# Mutating a nanobody against a CRM domain protein

The target, a CRM domain-containing protein from Gammaproteobacteria: MPLTNQQIRHLRSLAHHLKPIVMIGEKGVTENLSTELNRALEDHELIKVSIAGADKEERGTITKALCQTSGAQLVQRIGRISVLYRPSQKPQIVIPTRN

The starting nanobody: EVQLVESGGGVVQPGGSLRLSCAASGFTYDIYYDHWVRQAPGKGPEWVSSIFSENGDTLYADSVKGRFTISRDNSKNTLYLQMNSLRPEDTALYYCARTPLEYDPSIENYRPRLYSSQGTLVTVSS

Here is the predicted structure of the unmutated complex.
């Protein structure tokens, strides 16, 4: 289910204080990156991904691919940063109820 | 040791009011969300309300908007839920939760961590 505006606002508040922990270079989404991304999402649920060496349109394409392969949802894009959210098996972030 | 201890539950008639309190202790991080969550008999957890430590912004579930008010007293490190115009469907175990951003030196970054209280029962019946 897509995130509501209320859920996005909630997640953005928390994300503001985080540093990127996944870095994507010119090769885009690789097998090693997918493994790293899944581990980061399970450990942290809410992460920043930095995408270097790509223009705005290409960063959007890469971000969509990251969401599709990991099951994460996009919270926000700012410049080279994409903020992704996926709850872990033991959720640490309480998310507002949809609606 | 971190602790969240809630109080104020009880039995009330429809249309009545209750105020829940949640005292926090042992927390050292100043960026966090505080939440109220409830669980009705036989159902999963339902998020009720949140308040952000940094700016005091509040969020409410649609089912409680206009009836419930979340607030904090920072001098007492205590979270409150004022519940007005109570209905039978508000009957649930209510607990508070806190999600601080905690520094993790192994990743040189902050990460959210969830802490929850045990809960206090609110019963709304005539």

The nanobody covers a helical stretch of the target from Gln6 to His17, the nearby Lys19, and a loop that includes Gln92, Ile93 and Val94. It uses its variable loops, CDR1 to CDR3, and some framework residues. Numbering runs sequentially along each chain and follows no antibody scheme.

All structures and binding changes here are computed by a model, and none is measured. Each variant is made from and compared with the baseline, meaning the best design so far.

## P112T

Q: The binder's Pro112, in CDR3, rests against target Ile93. What happens with threonine there?

A: The variant ranks far lower, so proline stays. Thr112 still meets Ile93, but binder Thr99 loses its hydrogen bond to the backbone of target Gln92, and binder Leu114 leaves target Val94. A hydroxyl may be a poor match for this hydrophobic spot.

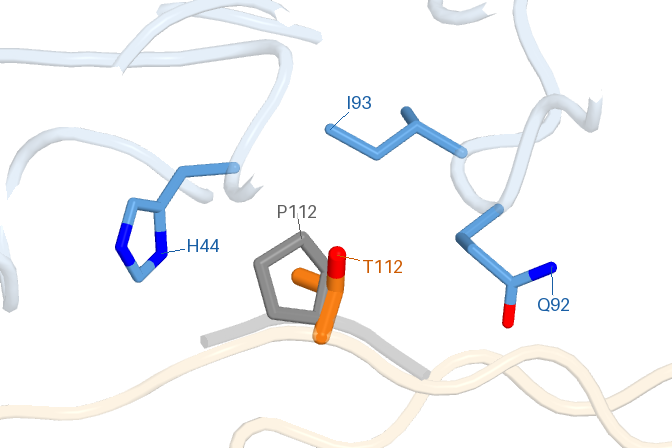
P112T, with the old side chain in gray, the new one in orange, and target His44, Gln92 and Ile93 in blue. Each close-up shows one of several predicted models, with close polar atoms joined by dashes; the text counts only contacts that most of the models share.

## T99V

Q: Thr99, in the binder's CDR3, hydrogen-bonds to the backbone of target Gln92. How does valine, similar in shape but nonpolar, compare?

A: It scores above the start, and T99V enters the baseline. Val99 only grazes target Gln92 and Val94, and binder Leu114 loses contact with Val94. Elsewhere, the backbones of binder Thr58 and Glu108 gain hydrogen bonds to target Arg9 and Lys19, respectively. The benefit may come from a small shift in docking, since the local contacts do not explain it.

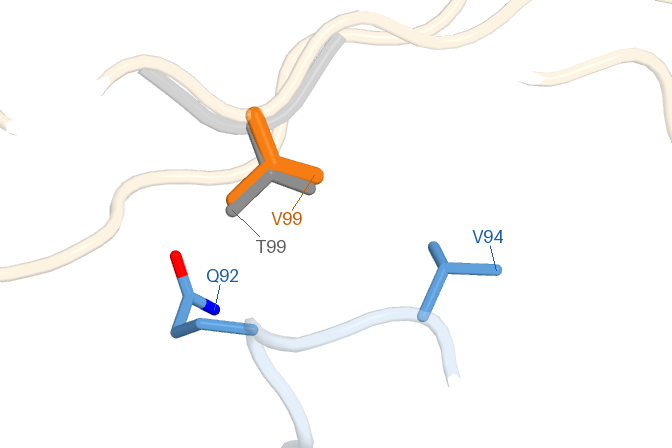
T99V beside target Gln92 and Val94.

## I31Y

Q: The binder's Ile31, in CDR1, lies against target His17. What does tyrosine do here?

A: It is predicted to bind far worse and is dropped. The model finds no reliable placement for the variant, so its contacts are unknown. The ring may be too large for the space beside His17.

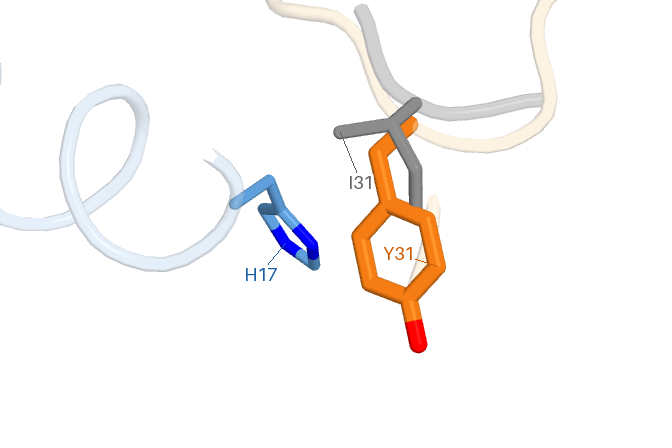
I31Y overlaid on the earlier design's pose, with target His17.

## L101I

Q: Leu101, in the binder's CDR3, touches Leu14 and His17 on the target helix. How does its isomer isoleucine fare?

A: The variant scores far below the baseline, which stands. Its docking is too uncertain to describe. Isoleucine is just as hydrophobic but branches closer to the backbone, which suggests that shape matters here.

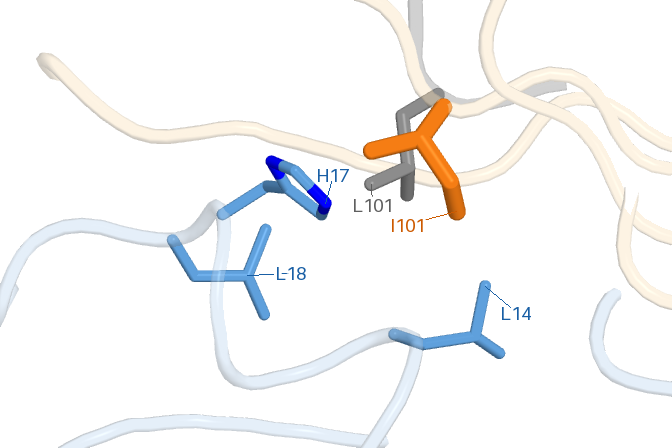
L101I superimposed on the earlier design's pose, with target Leu14, His17 and Leu18.

## L101N

Q: What if the binder's Leu101, in contact with target Leu14 and His17, becomes asparagine?

A: By the model, this variant is far less likely to bind, and leucine is kept. No dependable pose emerges. Asparagine is close to leucine in size, but its polar amide probably cannot replace a hydrocarbon surface against the helix.

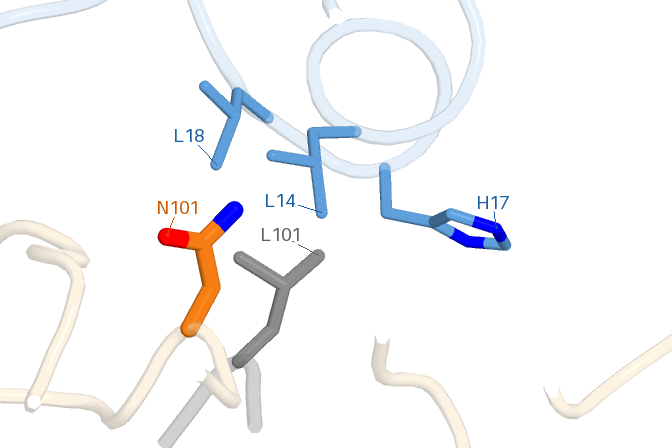
L101N placed on the earlier design's pose, near target Leu14, His17 and Leu18.

## V99N

Q: The binder's Val99 makes only glancing contact with target Gln92 and Val94. What does asparagine do in its place?

A: The variant ranks higher and becomes the baseline. Asn99 hydrogen-bonds to the backbone of target Gln92 and Val94, although the backbone of binder Leu114 gives up its bond to Gln92. An amide can both donate and accept hydrogen bonds, which likely suits the exposed main chain of this target loop.

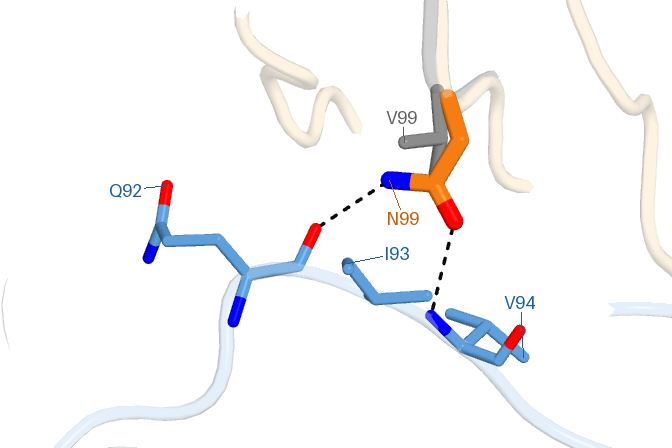
V99N with target Gln92, Ile93 and Val94.

## P112I

Q: With Asn99 in place, the binder's Pro112 still sits against target Ile93. How does isoleucine compare?

A: It is predicted to bind better, and P112I joins Asn99 in the baseline. Ile112 reaches target Leu14 as well as Ile93. Binder Arg111 gains contact with target His44, while binder Leu101 no longer touches Leu14. The larger aliphatic side chain plausibly helps by bridging hydrophobic residues of the target's helix and loop.

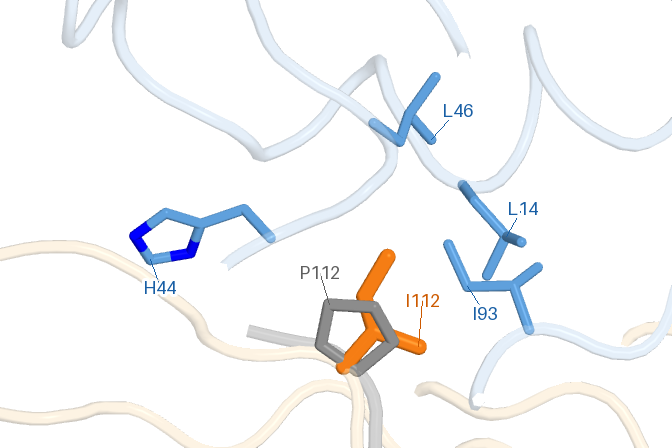
P112I among target Leu14, His44, Leu46 and Ile93.

## I112Y

Q: The binder's Ile112 spans target Leu14 and Ile93. What follows when it becomes tyrosine?

A: The design ranks far lower, so Ile112 remains. Tyr112 keeps those partners, adds target Leu18 and hydrogen-bonds to the backbone of Leu14. Other contacts rearrange: binder Ile107 meets target His44, for example, while binder Phe52 leaves target Ser13 and binder Glu108 loses its bond to target Lys19. The bulky ring may gain local contacts at the expense of the overall fit.

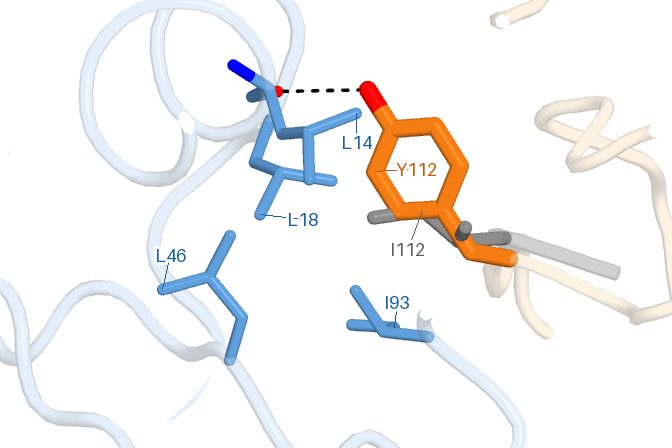
I112Y among target Leu14, Leu18, Leu46 and Ile93.

## L101S

Q: In this baseline, the binder's Leu101 leans on target His17. What is the effect of serine?

A: The mutation is predicted to be harmful and is left out. Ser101 scarcely reaches target Leu14, His17 and Leu18. Binder Glu54 loses its hydrogen bond to His17, and binder Leu59 parts from target Arg9 and His10. Serine seems too small and polar to cover this part of the helix.

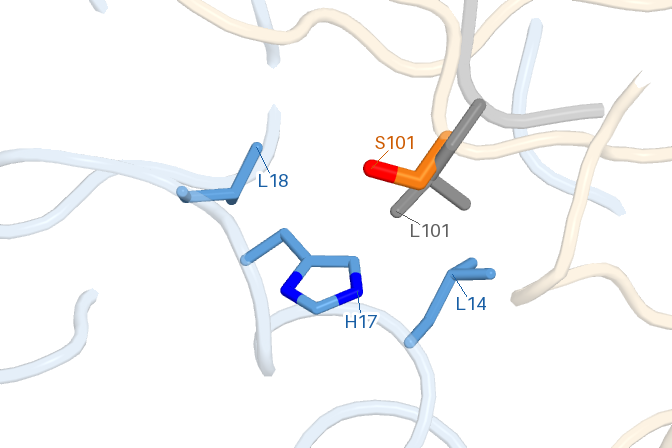
L101S facing target Leu14, His17 and Leu18.

## T58D

Q: Thr58, at the end of the binder's CDR2, hydrogen-bonds through its backbone to target Arg9. What does a negatively charged aspartate do?

A: The variant scores about level with the baseline, which keeps Thr58. Asp58 only brushes Arg9, and binder Tyr60 loses its backbone hydrogen bond to target Gln6. No salt bridge appears, perhaps because the side chain points away from the target.

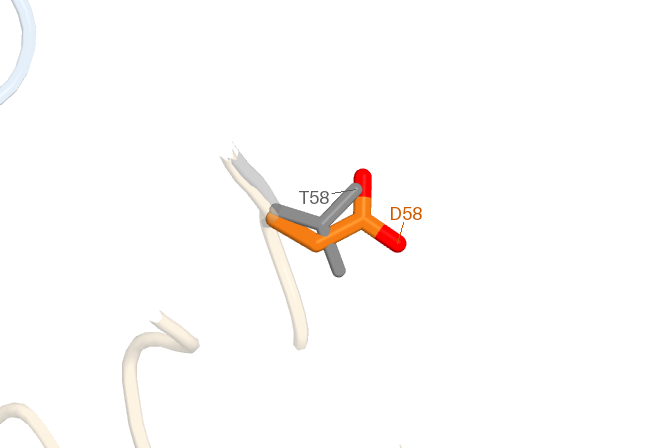
T58D, with no target residue close enough to be drawn.

## L101N alongside Asn99 and Ile112

Q: Binder Ile112 now covers target Leu14, and binder Leu101 touches target His17. How does asparagine at 101 fare in this setting?

A: It again scores far below the baseline and is discarded. Asn101 makes little contact with target His17 and Leu18. Binder Leu59, Tyr60 and Glu108 lose interactions with target Arg9, Gln6 and Lys19, respectively. Leucine's nonpolar surface still appears to matter, though the contacts do not show why asparagine costs more than serine.

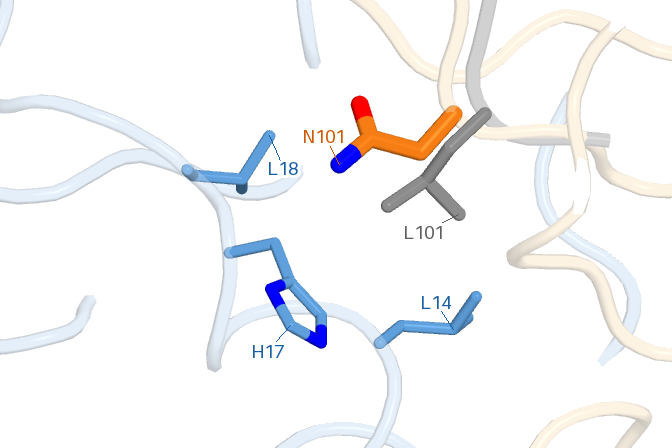
L101N next to target Leu14, His17 and Leu18.

## H35I

Q: His35, just after the binder's CDR1, contacts target Val94. What comes of isoleucine there?

A: The swap is predicted to be harmless, with no clear gain, and His35 stays. Ile35 touches target His10 as well as Val94. Binder Trp47 takes over contact with target Gln6 from binder Leu59 and gains a backbone hydrogen bond to target Thr97. Either side chain seems able to cover Val94.

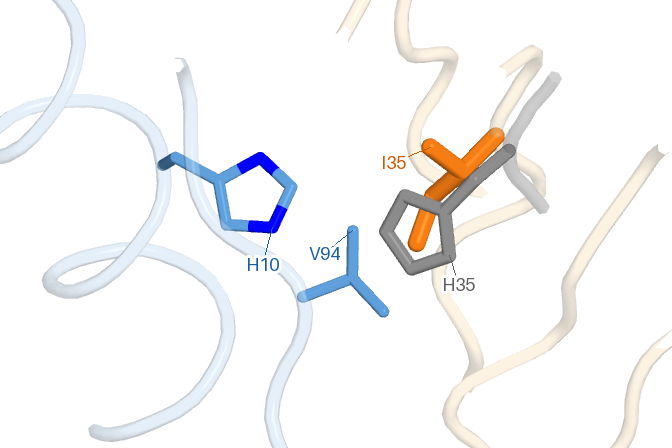
H35I with target His10 and Val94.

## N109Y

Q: Asn109, in the binder's CDR3, lies against target Lys19 and hydrogen-bonds to its backbone. How does tyrosine compare?

A: The variant is predicted to bind worse, so Asn109 is retained. Tyr109 preserves the Lys19 interactions and extends to target Ile21 and His44. However, binder Arg111 loses its salt bridge to target Asp43, and binder Leu59 and Tyr60 lose interactions with target Arg9 and Gln6. Making room for the ring may cost more than its added contacts return.

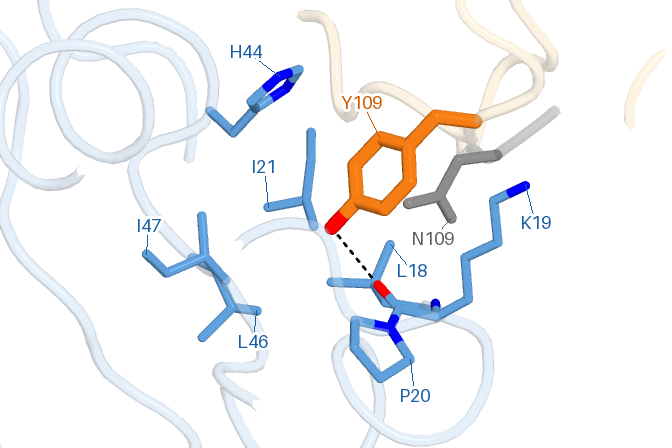
N109Y with nearby target residues, including Lys19, Ile21 and His44.

## N99T

Q: The binder's Asn99 hydrogen-bonds to the backbone of target Gln92 and Val94. What happens if the original threonine returns, now alongside Ile112?

A: The model rates this variant far less likely to bind, and Asn99 stays. Thr99 hardly reaches either target residue. Binder Tyr33 gains a hydrogen bond to target Ser13, while binder Leu59 leaves target Arg9. The shorter side chain apparently cannot engage the loop's backbone as the amide does.

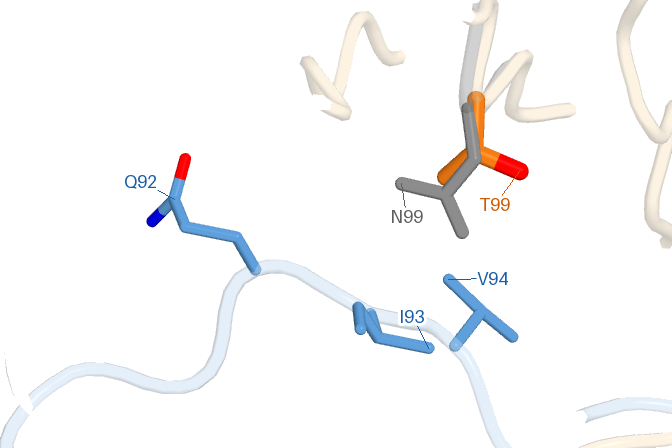
N99T beside target Gln92, Ile93 and Val94.

## T58Q

Q: The backbone of binder Thr58 bonds to target Arg9. What does the longer, neutral glutamine do?

A: The ranking is essentially unchanged, and the mutation is not carried forward. Gln58 makes the same backbone hydrogen bond to Arg9. Together with the aspartate result, this suggests that the side chain here contributes little.

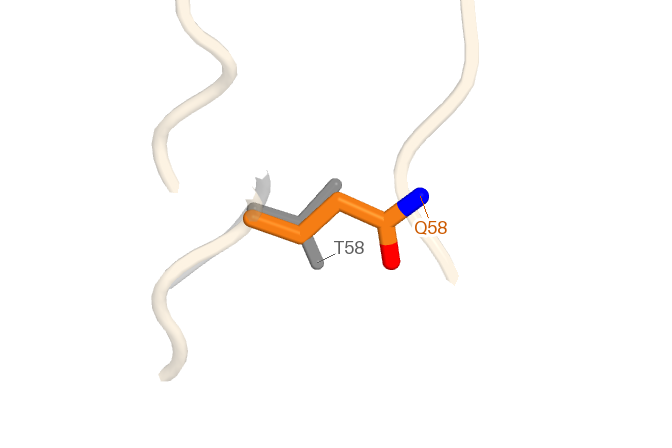
T58Q, with no target residue near enough to show.

## N99F

Q: What if the binder's Asn99, bonded to the main chain of target Gln92 and Val94, becomes phenylalanine?

A: Predicted binding is far worse, leaving the baseline as it is. The model cannot settle on how this variant docks. Phenylalanine has no side-chain group to replace the amide's hydrogen bonds, and it may also crowd a space that accepts the smaller valine.

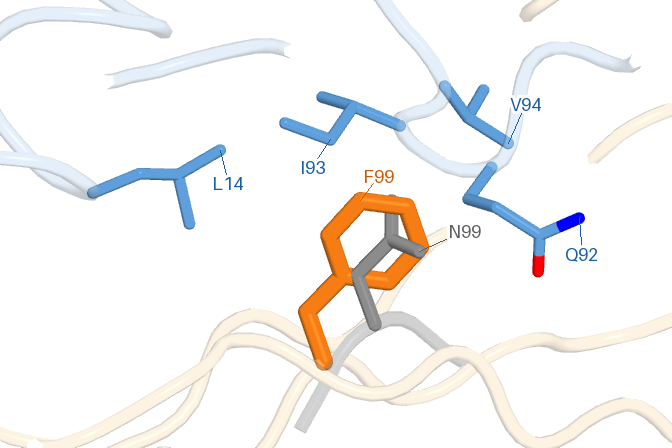
N99F overlaid on the earlier design's pose, with target Leu14, Gln92, Ile93 and Val94.

## Y33F

Q: Tyr33, in the binder's CDR1, lies across target His10, Ser13 and Leu14. What happens when phenylalanine removes its hydroxyl?

A: The variant ranks about the same, and the baseline keeps tyrosine. Phe33 covers the same residues, though binder Leu59 loses contact with target Arg9 and His10, and binder Tyr60 loses its bond to target Gln6. The aromatic ring probably does most of the work.

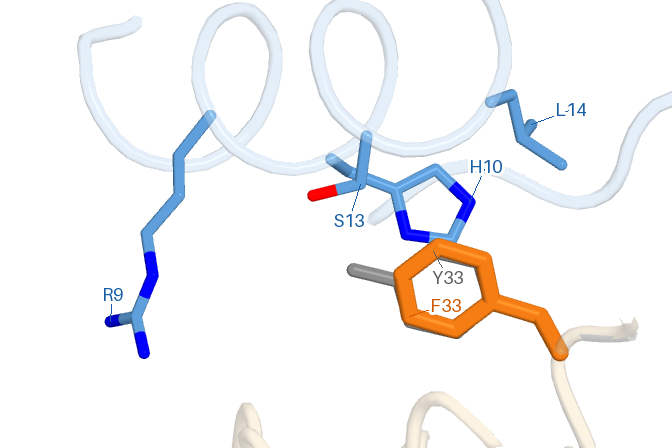
Y33F against target Arg9, His10, Ser13 and Leu14.

## L114Y

Q: Leu114, near the end of the binder's CDR3, touches target Gln92. How does tyrosine fare there?

A: It scores on a par with the baseline and is not adopted. Tyr114 contacts target Val94 in addition to Gln92. There seems to be room for a ring, but the added contact brings no predicted benefit.

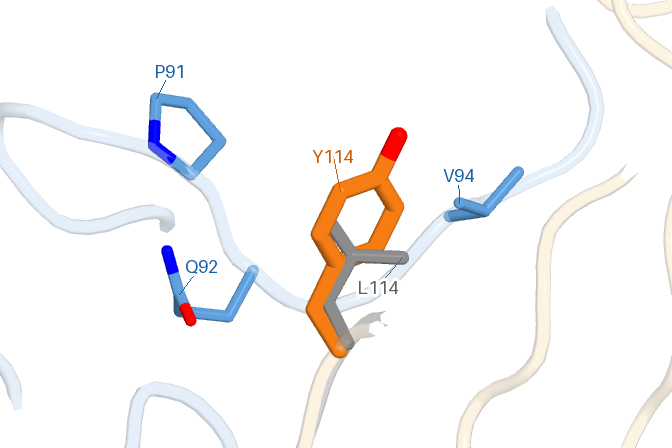
L114Y near target Pro91, Gln92 and Val94.

## T99N/P112I

The best design overall has this sequence: EVQLVESGGGVVQPGGSLRLSCAASGFTYDIYYDHWVRQAPGKGPEWVSSIFSENGDTLYADSVKGRFTISRDNSKNTLYLQMNSLRPEDTALYYCARNPLEYDPSIENYRIRLYSSQGTLVTVSS

It carries T99N/P112I, with position 99 reached by way of valine. It ranks far higher than the starting nanobody, and the model is confident in its interface.

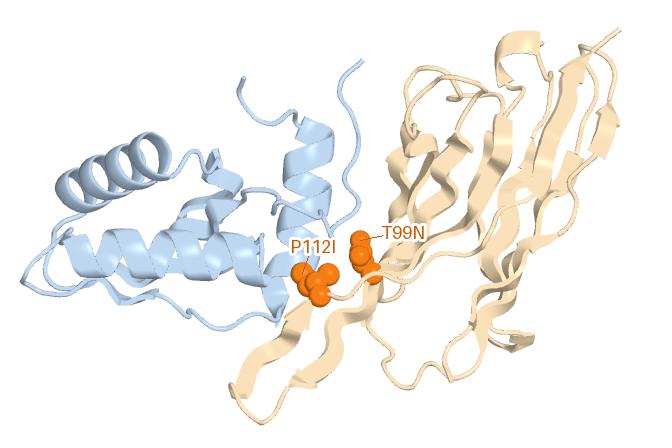
The whole final complex, with the target in pale blue, the binder in pale orange and the side chains changed by T99N/P112I as orange spheres.

## What this target wants from a binder

The predictions favor a binder that holds the target's helix and loop together, with CDR3 supplying the most sensitive positions. At binder position 99 they favor asparagine, whose amide reaches the backbone of target Gln92 and Val94. At 112 they favor isoleucine, an aliphatic bridge between target Leu14 and Ile93. At 101 they favor leucine against target His17, over both its isomer and polar replacements.

Around these, the model prefers binder Ile31 beside target His17 and binder Asn109 at target Lys19, each compared only with tyrosine. Either tyrosine or phenylalanine serves at binder position 33, and positions 35, 58 and 114 tolerate the mutations tried without gaining from them.

The predictions argue against aromatic bulk at binder positions 31, 99, 109 and 112, against threonine at 99 and 112, and against polar side chains at 101. Added contacts alone are a poor guide, since tyrosine at 109 or 112 touches more of the target and still ranks lower.